# Editing a nanobody against a DUF1798 family protein

A tryptophan, set in a helix beside a glutamate, is the most distinctive residue of this largely helical site on a DUF1798 family protein from Bacillales. The binder is a nanobody (VHH). All structures and binding outcomes here come from computed models of the complex, and none is measured.

Target sequence: MTLYQQTTALLEVCEGCLTRFFTMREQAAVPDFFTDVKPFADEWQPQVNDWAQAATAWLADHPQKYMHAVQIESAKEGLNQVIVQSFYKETSKKRFTDTVFAARYTLNSLQKLLEVQ

Starting nanobody: EVQLVESGGGLVQTGDSLRLSCAASGSTSSFFSMAWFRQAPGKQRELVARVFANGLANYADFAKVRFTISRDTAKQTVYLQMSSLRPEDTAVYYCAVYTGIHTYWGQGTQVTVSS

The two are predicted to dock like this:
């Protein structure tokens, strides 16, 4: 996958995590760790890490005024948290949504920079 | 409730092609993604490919060249076209669909690739 495709996939994951979180809360649902949580996390956390490496490398080759490796690292950590936290209705609503929105903002900003190429 | 009907597995020889199908039905007509996983004897279940509602596909490294995932959104069916099959592709292949609350899994279909 290109960095653009990786970034776009993680934007879709953000939207899926938002939908999951609010649906779990609305329905007072309980996830199944082995059929829901673990497979999703095992799929996506490596891809978040791979994305962060590729994005950091790209920024090293294409210096930007308002985006640096520290924002990529923050988004990586946030995405890794929300991938799991989205399943659990007990996660703080404010903390969860703030984390997803911050990661989504970084992903959208990077996607726009990649489109200019 | 989501029901999954998998098909297309079987015994084939090295170099052959197979097309797996999984039809999803139930109380929802839309899923944000559909995927194929596989599990070989003695190994953990692993992603093969995923396709999102917008058509974006994601592949495991071993599948990138030889496999193609696609979906028919109107039929809520996901396909896995496998080509140049190898003995190491021998596994039970599982369909998965994602509804925003839960992952629903198919029963699996056996693919066996002989030399």

Residues are numbered sequentially along each chain, with no antibody numbering scheme. Each mutant is made from, and compared with, the best design so far, called the incumbent.

## The binder's CDR2 and CDR3 loops

The first mutant changes Phe52 to Leu in CDR2 and Tyr98 to Phe in CDR3, and predicted affinity worsens. One edit removes an aromatic ring and the other a hydroxyl. Neither this mutant nor the starting design is placed reliably on the target, so contacts cannot show which loss matters.

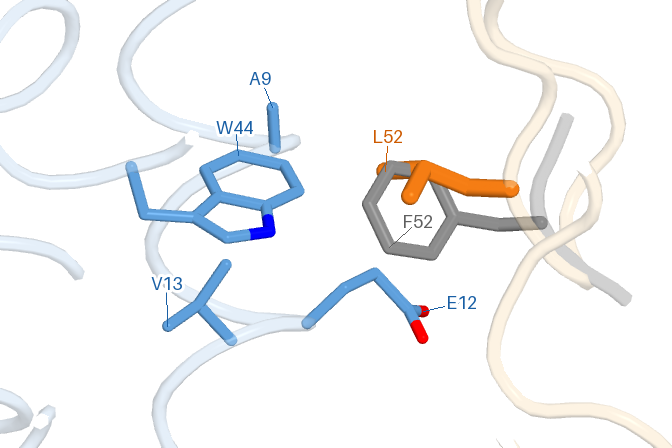
Phe52 to Leu, with the old side chain in gray, the new one in orange and target Ala9, Glu12, Val13 and Trp44 in blue. Throughout, dashed lines are the polar contacts of just the one model drawn; the text goes by what most predictions agree on, which may be fewer bonds.

The binder bearing Gly100 to Gln in CDR3 is predicted to hold the target about as well as the incumbent. Adding a long polar side chain leaves the binding position uncertain, and the edit is not kept.

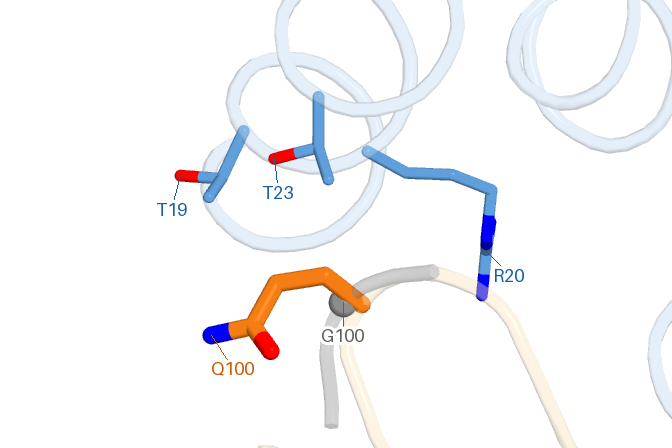
Gly100 to Gln, with target Thr19, Arg20 and Thr23.

Pairing Arg50 to Lys with Leu56 to Asn, both in CDR2, is computed to be unfavorable. The positive charge stays at position 50 while position 56 turns polar, but there is no dependable structure to explain the decline.

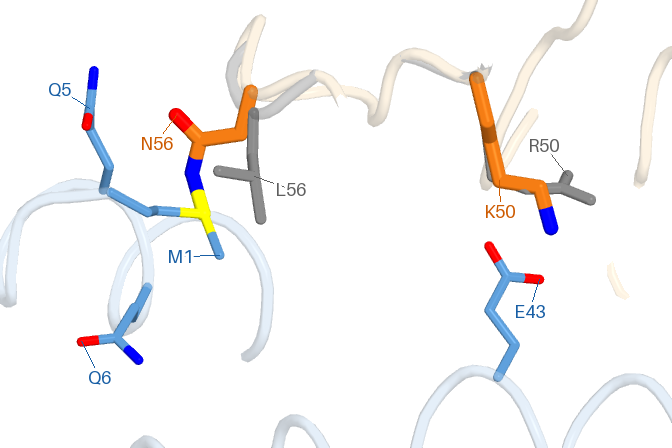
Arg50 to Lys and Leu56 to Asn, with the old binder laid onto the new pose beside target Met1, Gln5, Gln6 and Glu43.

According to the model, His102 to Val together with Thr103 to Gln probably lowers affinity. These CDR3 edits remove an imidazole ring and lengthen a polar side chain. The docking remains unresolved, and their effects cannot be separated.

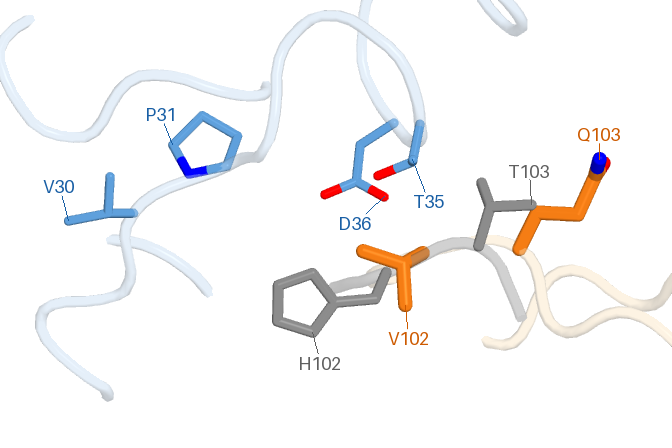
His102 to Val and Thr103 to Gln, with target Val30, Pro31, Thr35 and Asp36.

With the single edit Arg50 to Phe, the binder ranks below the incumbent in the prediction. Trading the charge for a nonpolar ring yields no well-defined complex, so the cause is unclear.

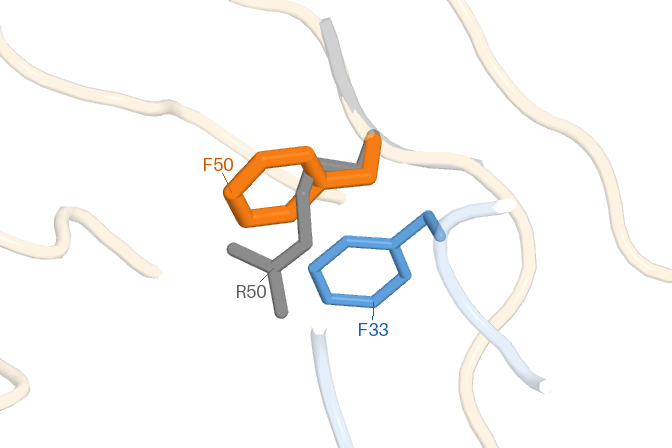
Arg50 to Phe, with the old binder laid onto the new pose beside target Phe33.

When Leu56 to Phe is assessed, the modelled binder performs much like the incumbent. It does take up a definite position, with the new ring against target Gln5, Thr8 and Ala9. A broad side chain can plausibly lie along this stretch of helix, but it brings no clear advantage and is not carried forward.

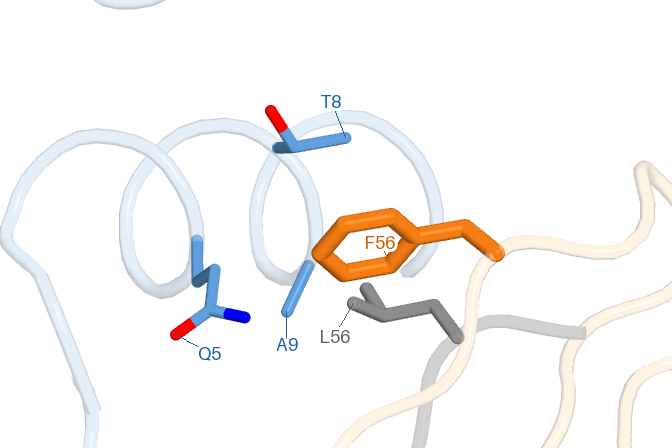
Leu56 to Phe, with target Gln5, Thr8 and Ala9.

After Leu56 to Ile, predicted affinity declines. The edit keeps the size of the side chain and moves its branch next to the backbone. Neither version offers trustworthy contacts to compare.

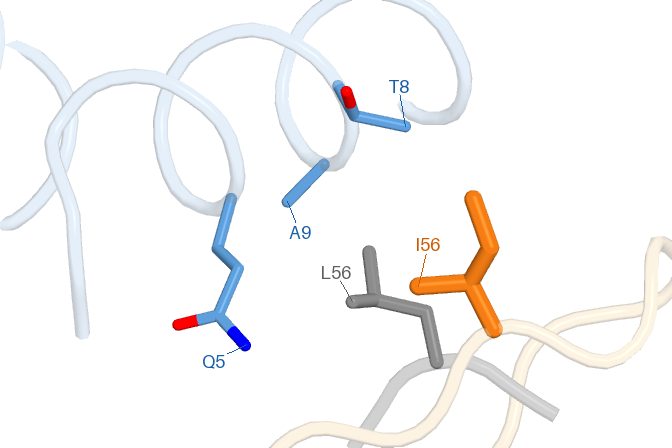
Leu56 to Ile, with target Gln5, Thr8 and Ala9.

A binder carrying Leu56 to Thr and Ile101 to Phe is expected to bind less well than the incumbent. CDR2 receives a small polar residue and CDR3 a bulky ring, but their placement is too uncertain to blame either.

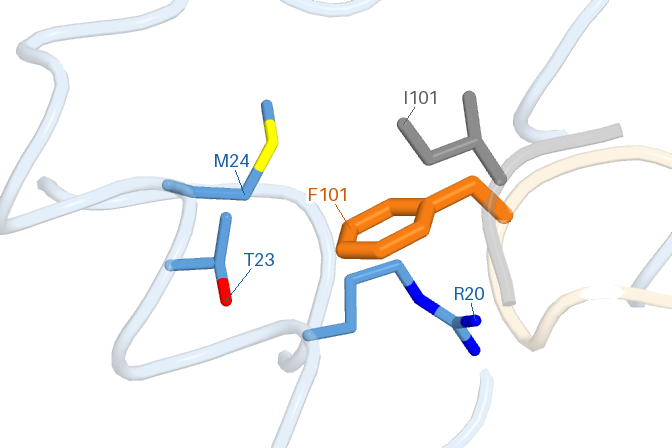
Ile101 to Phe, with the old binder laid onto the new pose beside target Arg20, Thr23 and Met24.

Tyr98 to Leu is modelled as unfavorable. Both mutants that replace this tyrosine fare worse, which hints that it is useful, though no reliable contacts explain why. The starting design remains the incumbent.

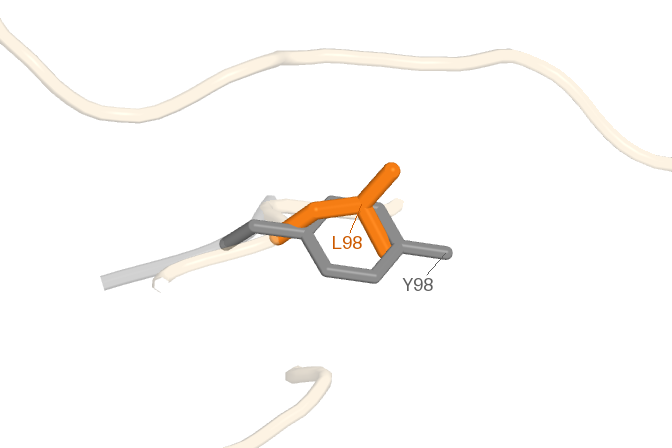
Tyr98 to Leu, with the old binder laid onto the new pose and no target residue near enough to draw.

## The target's amino terminus and first helix

The model suggests that Asn58 to Ile in CDR2, combined with Gly100 to Asn in CDR3, raises affinity. Where the incumbent has no settled position, this mutant docks with Ile58 against target Met1. Binder Asn100 rests on target Thr19 and hydrogen bonds through its own backbone to target Arg20.

A nonpolar contact and a polar one at well-separated points may fix the binder's orientation, although neither edit is tested alone. Both are kept in the new incumbent.

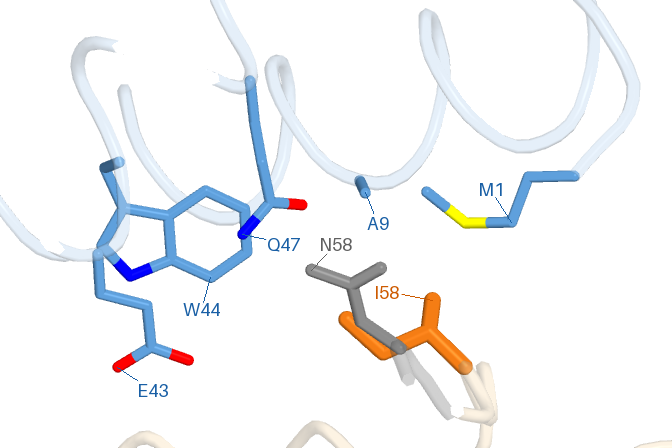
Asn58 to Ile, with target Met1, Ala9, Glu43, Trp44 and Gln47.

## The surface around target Trp44 and Glu43

Ser33 to Tyr, in CDR1, places the mutant above the incumbent in predicted binding. The serine has no steady contact with the target, whereas the tyrosine both packs against target Trp44 and hydrogen bonds to it. Tryptophan offers a broad nonpolar face and a ring NH, so the greater reach of a ring tipped with a hydroxyl probably suits it.

CDR3 changes its contacts too. Binder Tyr98 gains a hydrogen bond to target Arg20 and packing against Phe40, and binder Asn100 bonds to the backbone of target Gly16, while binder Ile101 loses touch with target Thr23. Some of the benefit may therefore be indirect. Tyr33 is carried forward.

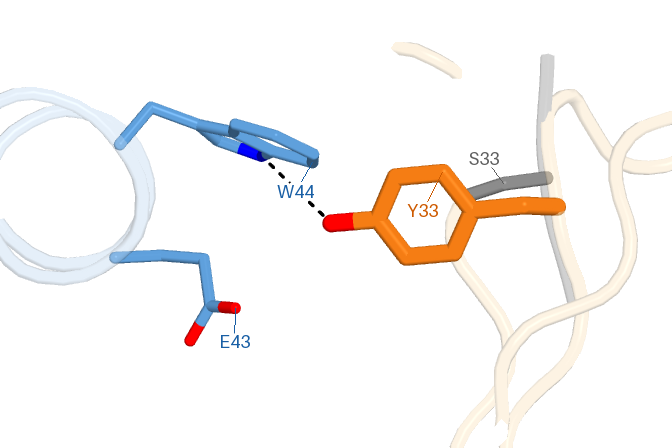
Ser33 to Tyr, with target Glu43 and Trp44.

With Arg50 to Tyr and Asn54 to Ser, both in CDR2, predicted affinity improves. Arg50 forms a salt bridge with target Glu43 and lies against Trp44. Tyr50 gives up the salt bridge, but packs against both residues and hydrogen bonds to target Glu43 and Gln47. Ser54 keeps the hydrogen bond that Asn54 makes to target Glu12, and binder Leu56 now touches that glutamate as well.

Tyrosine may fit this mixed polar and aromatic patch better than a flexible cation. The earlier decline with Phe50 is consistent with a role for the hydroxyl, though that mutant also lacks the edits adopted since. Credit cannot be divided between Tyr50 and Ser54, and both enter the incumbent.

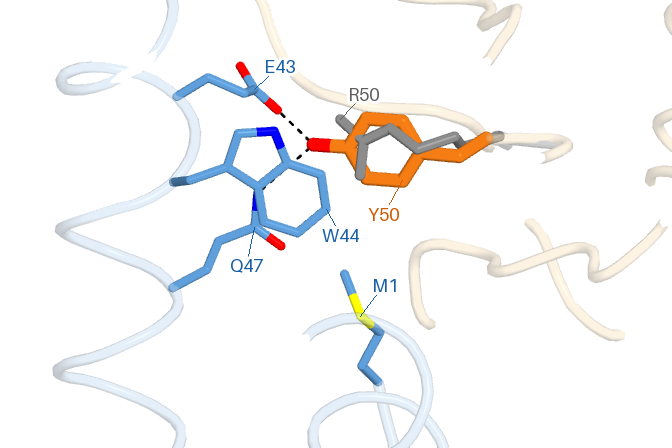
Arg50 to Tyr, with target Met1, Glu43, Trp44 and Gln47.

## CDR2 between target Glu12 and Trp44

The binder bearing Leu56 to Val is predicted to hold the target better than the incumbent. Leucine contacts target Thr8 and Glu12; the shorter valine keeps only Glu12, and binder Ile58 takes up the contact with Thr8. Trimming the side chain may let this neighbor settle against the helix.

Small size is not a general rule here, since in the starting design Phe is neutral, while Ile and the double mutants containing Asn or Thr fare worse. The benefit may depend on the surrounding edits. Val56 is kept.

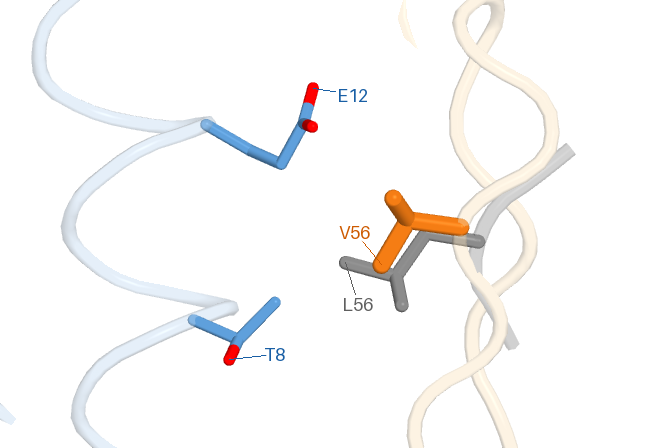
Leu56 to Val, with target Thr8 and Glu12.

Phe52 to Ile is computed to be strongly unfavorable. In the incumbent, the ring lies against target Glu12 and Trp44, linking two helices. With isoleucine the binder no longer docks reliably, perhaps because a smaller, branched side chain cannot span the same space. Phe52 stays.

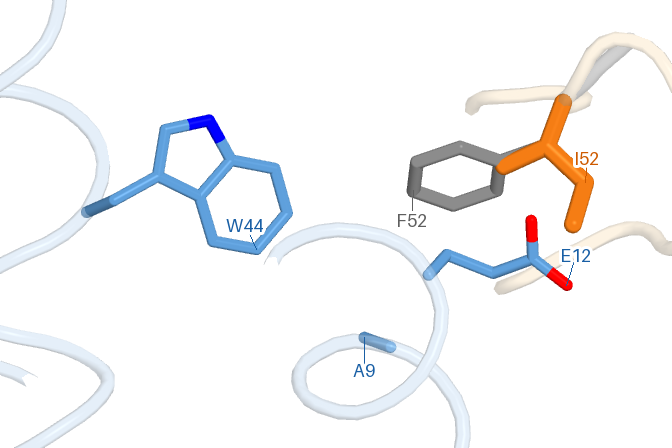
Phe52 to Ile, with the mutant laid onto the earlier pose beside target Ala9, Glu12 and Trp44.

According to the model, Tyr50 to Gln probably lowers affinity a great deal. The incumbent's tyrosine packs against target Met1 and Trp44 and hydrogen bonds to Glu43 and Gln47, whereas glutamine only grazes Glu43 and Trp44. Also lost are the hydrogen bond from binder Tyr33 to target Trp44, the packing of binder Ile58 on target Thr8, and the bond from the backbone of binder Tyr59 to target Gln5.

A new contact between binder Phe52 and target Ala9 does not compensate. Since glutamine can also form hydrogen bonds, the ring's bulk and rigidity seem to support the surrounding interface. Tyr50 is retained.

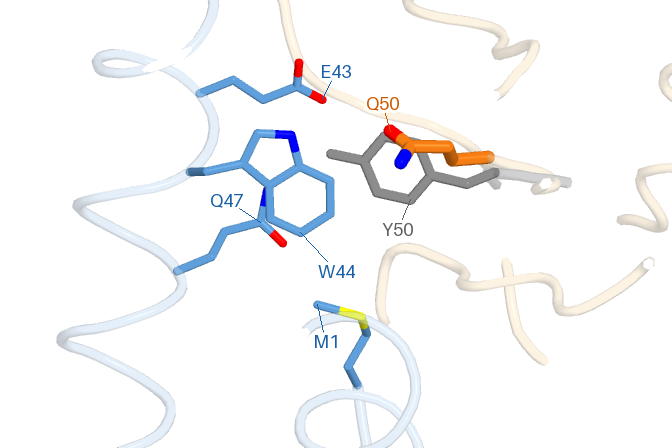
Tyr50 to Gln, with target Met1, Glu43, Trp44 and Gln47.

Ser54 to Asp leaves the mutant far below the incumbent in predicted binding. Serine hydrogen bonds to target Glu12, as asparagine does before it, but with aspartate the complex loses its defined arrangement. A likely reason is that serine and asparagine can donate a hydrogen bond to a carboxylate, while aspartate brings a repelling negative charge. The edit is dropped.

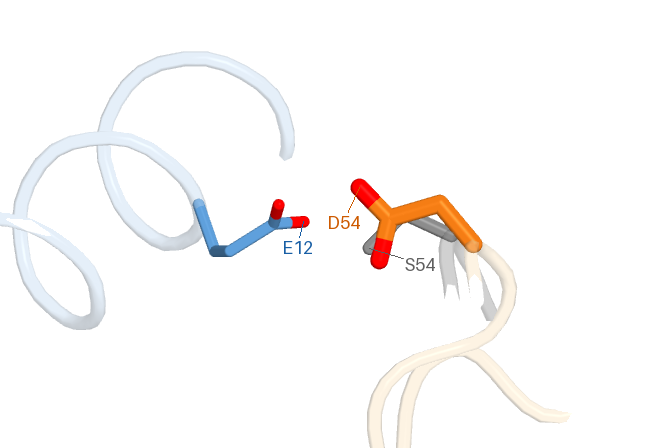
Ser54 to Asp, with the mutant laid onto the earlier pose beside target Glu12.

When Phe52 to Leu is assessed alone, the modelled binder greatly underperforms the incumbent. The ring's packing against target Glu12 and Trp44 again gives way to an uncertain placement, and the edit is discarded. Two differently branched aliphatic residues fail alike, which suggests that this position needs aromatic shape or size beyond simple hydrophobicity.

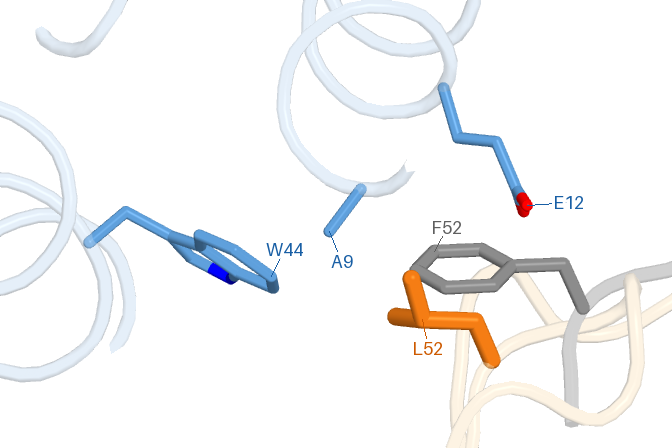
Phe52 to Leu, with target Ala9, Glu12 and Trp44.

## The whole interface

The best design combines Ser33 to Tyr, Arg50 to Tyr, Asn54 to Ser, Leu56 to Val, Asn58 to Ile and Gly100 to Asn. Its predicted binding is far better than that of the starting design, and its interface is modelled with confidence.

Final nanobody: EVQLVESGGGLVQTGDSLRLSCAASGSTSSFFYMAWFRQAPGKQRELVAYVFASGVAIYADFAKVRFTISRDTAKQTVYLQMSSLRPEDTAVYYCAVYTNIHTYWGQGTQVTVSS

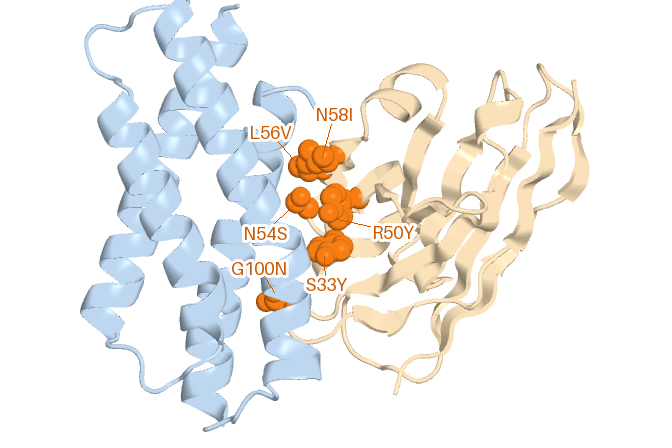
The whole final complex, with the target in pale blue, the binder in pale orange and the side chains that differ from the start as orange spheres.

The predictions favor a binder that surrounds target Trp44 with aromatic rings: tyrosine at position 33 to pack and hydrogen bond, phenylalanine at 52 to bridge to target Glu12, and tyrosine at 50 to reach target Glu43 and Gln47. Along the first helix, they favor a neutral hydrogen bond donor at binder position 54, a compact valine at 56, and isoleucine at 58, which covers target Met1, Gln5, Thr8 and Ala9.

In CDR3, the favored design engages target Arg20 with Tyr98 and Asn100, while Ile101 lies against target Met24 and Asp36 and His102 bonds to the backbone of target Thr35. Support for binder Ile58 and Asn100 comes only from their joint introduction.

The clearest things to avoid, by these predictions, are leucine or isoleucine at binder position 52, a flexible amide in place of the ring at 50, and a negative charge at 54 facing target Glu12.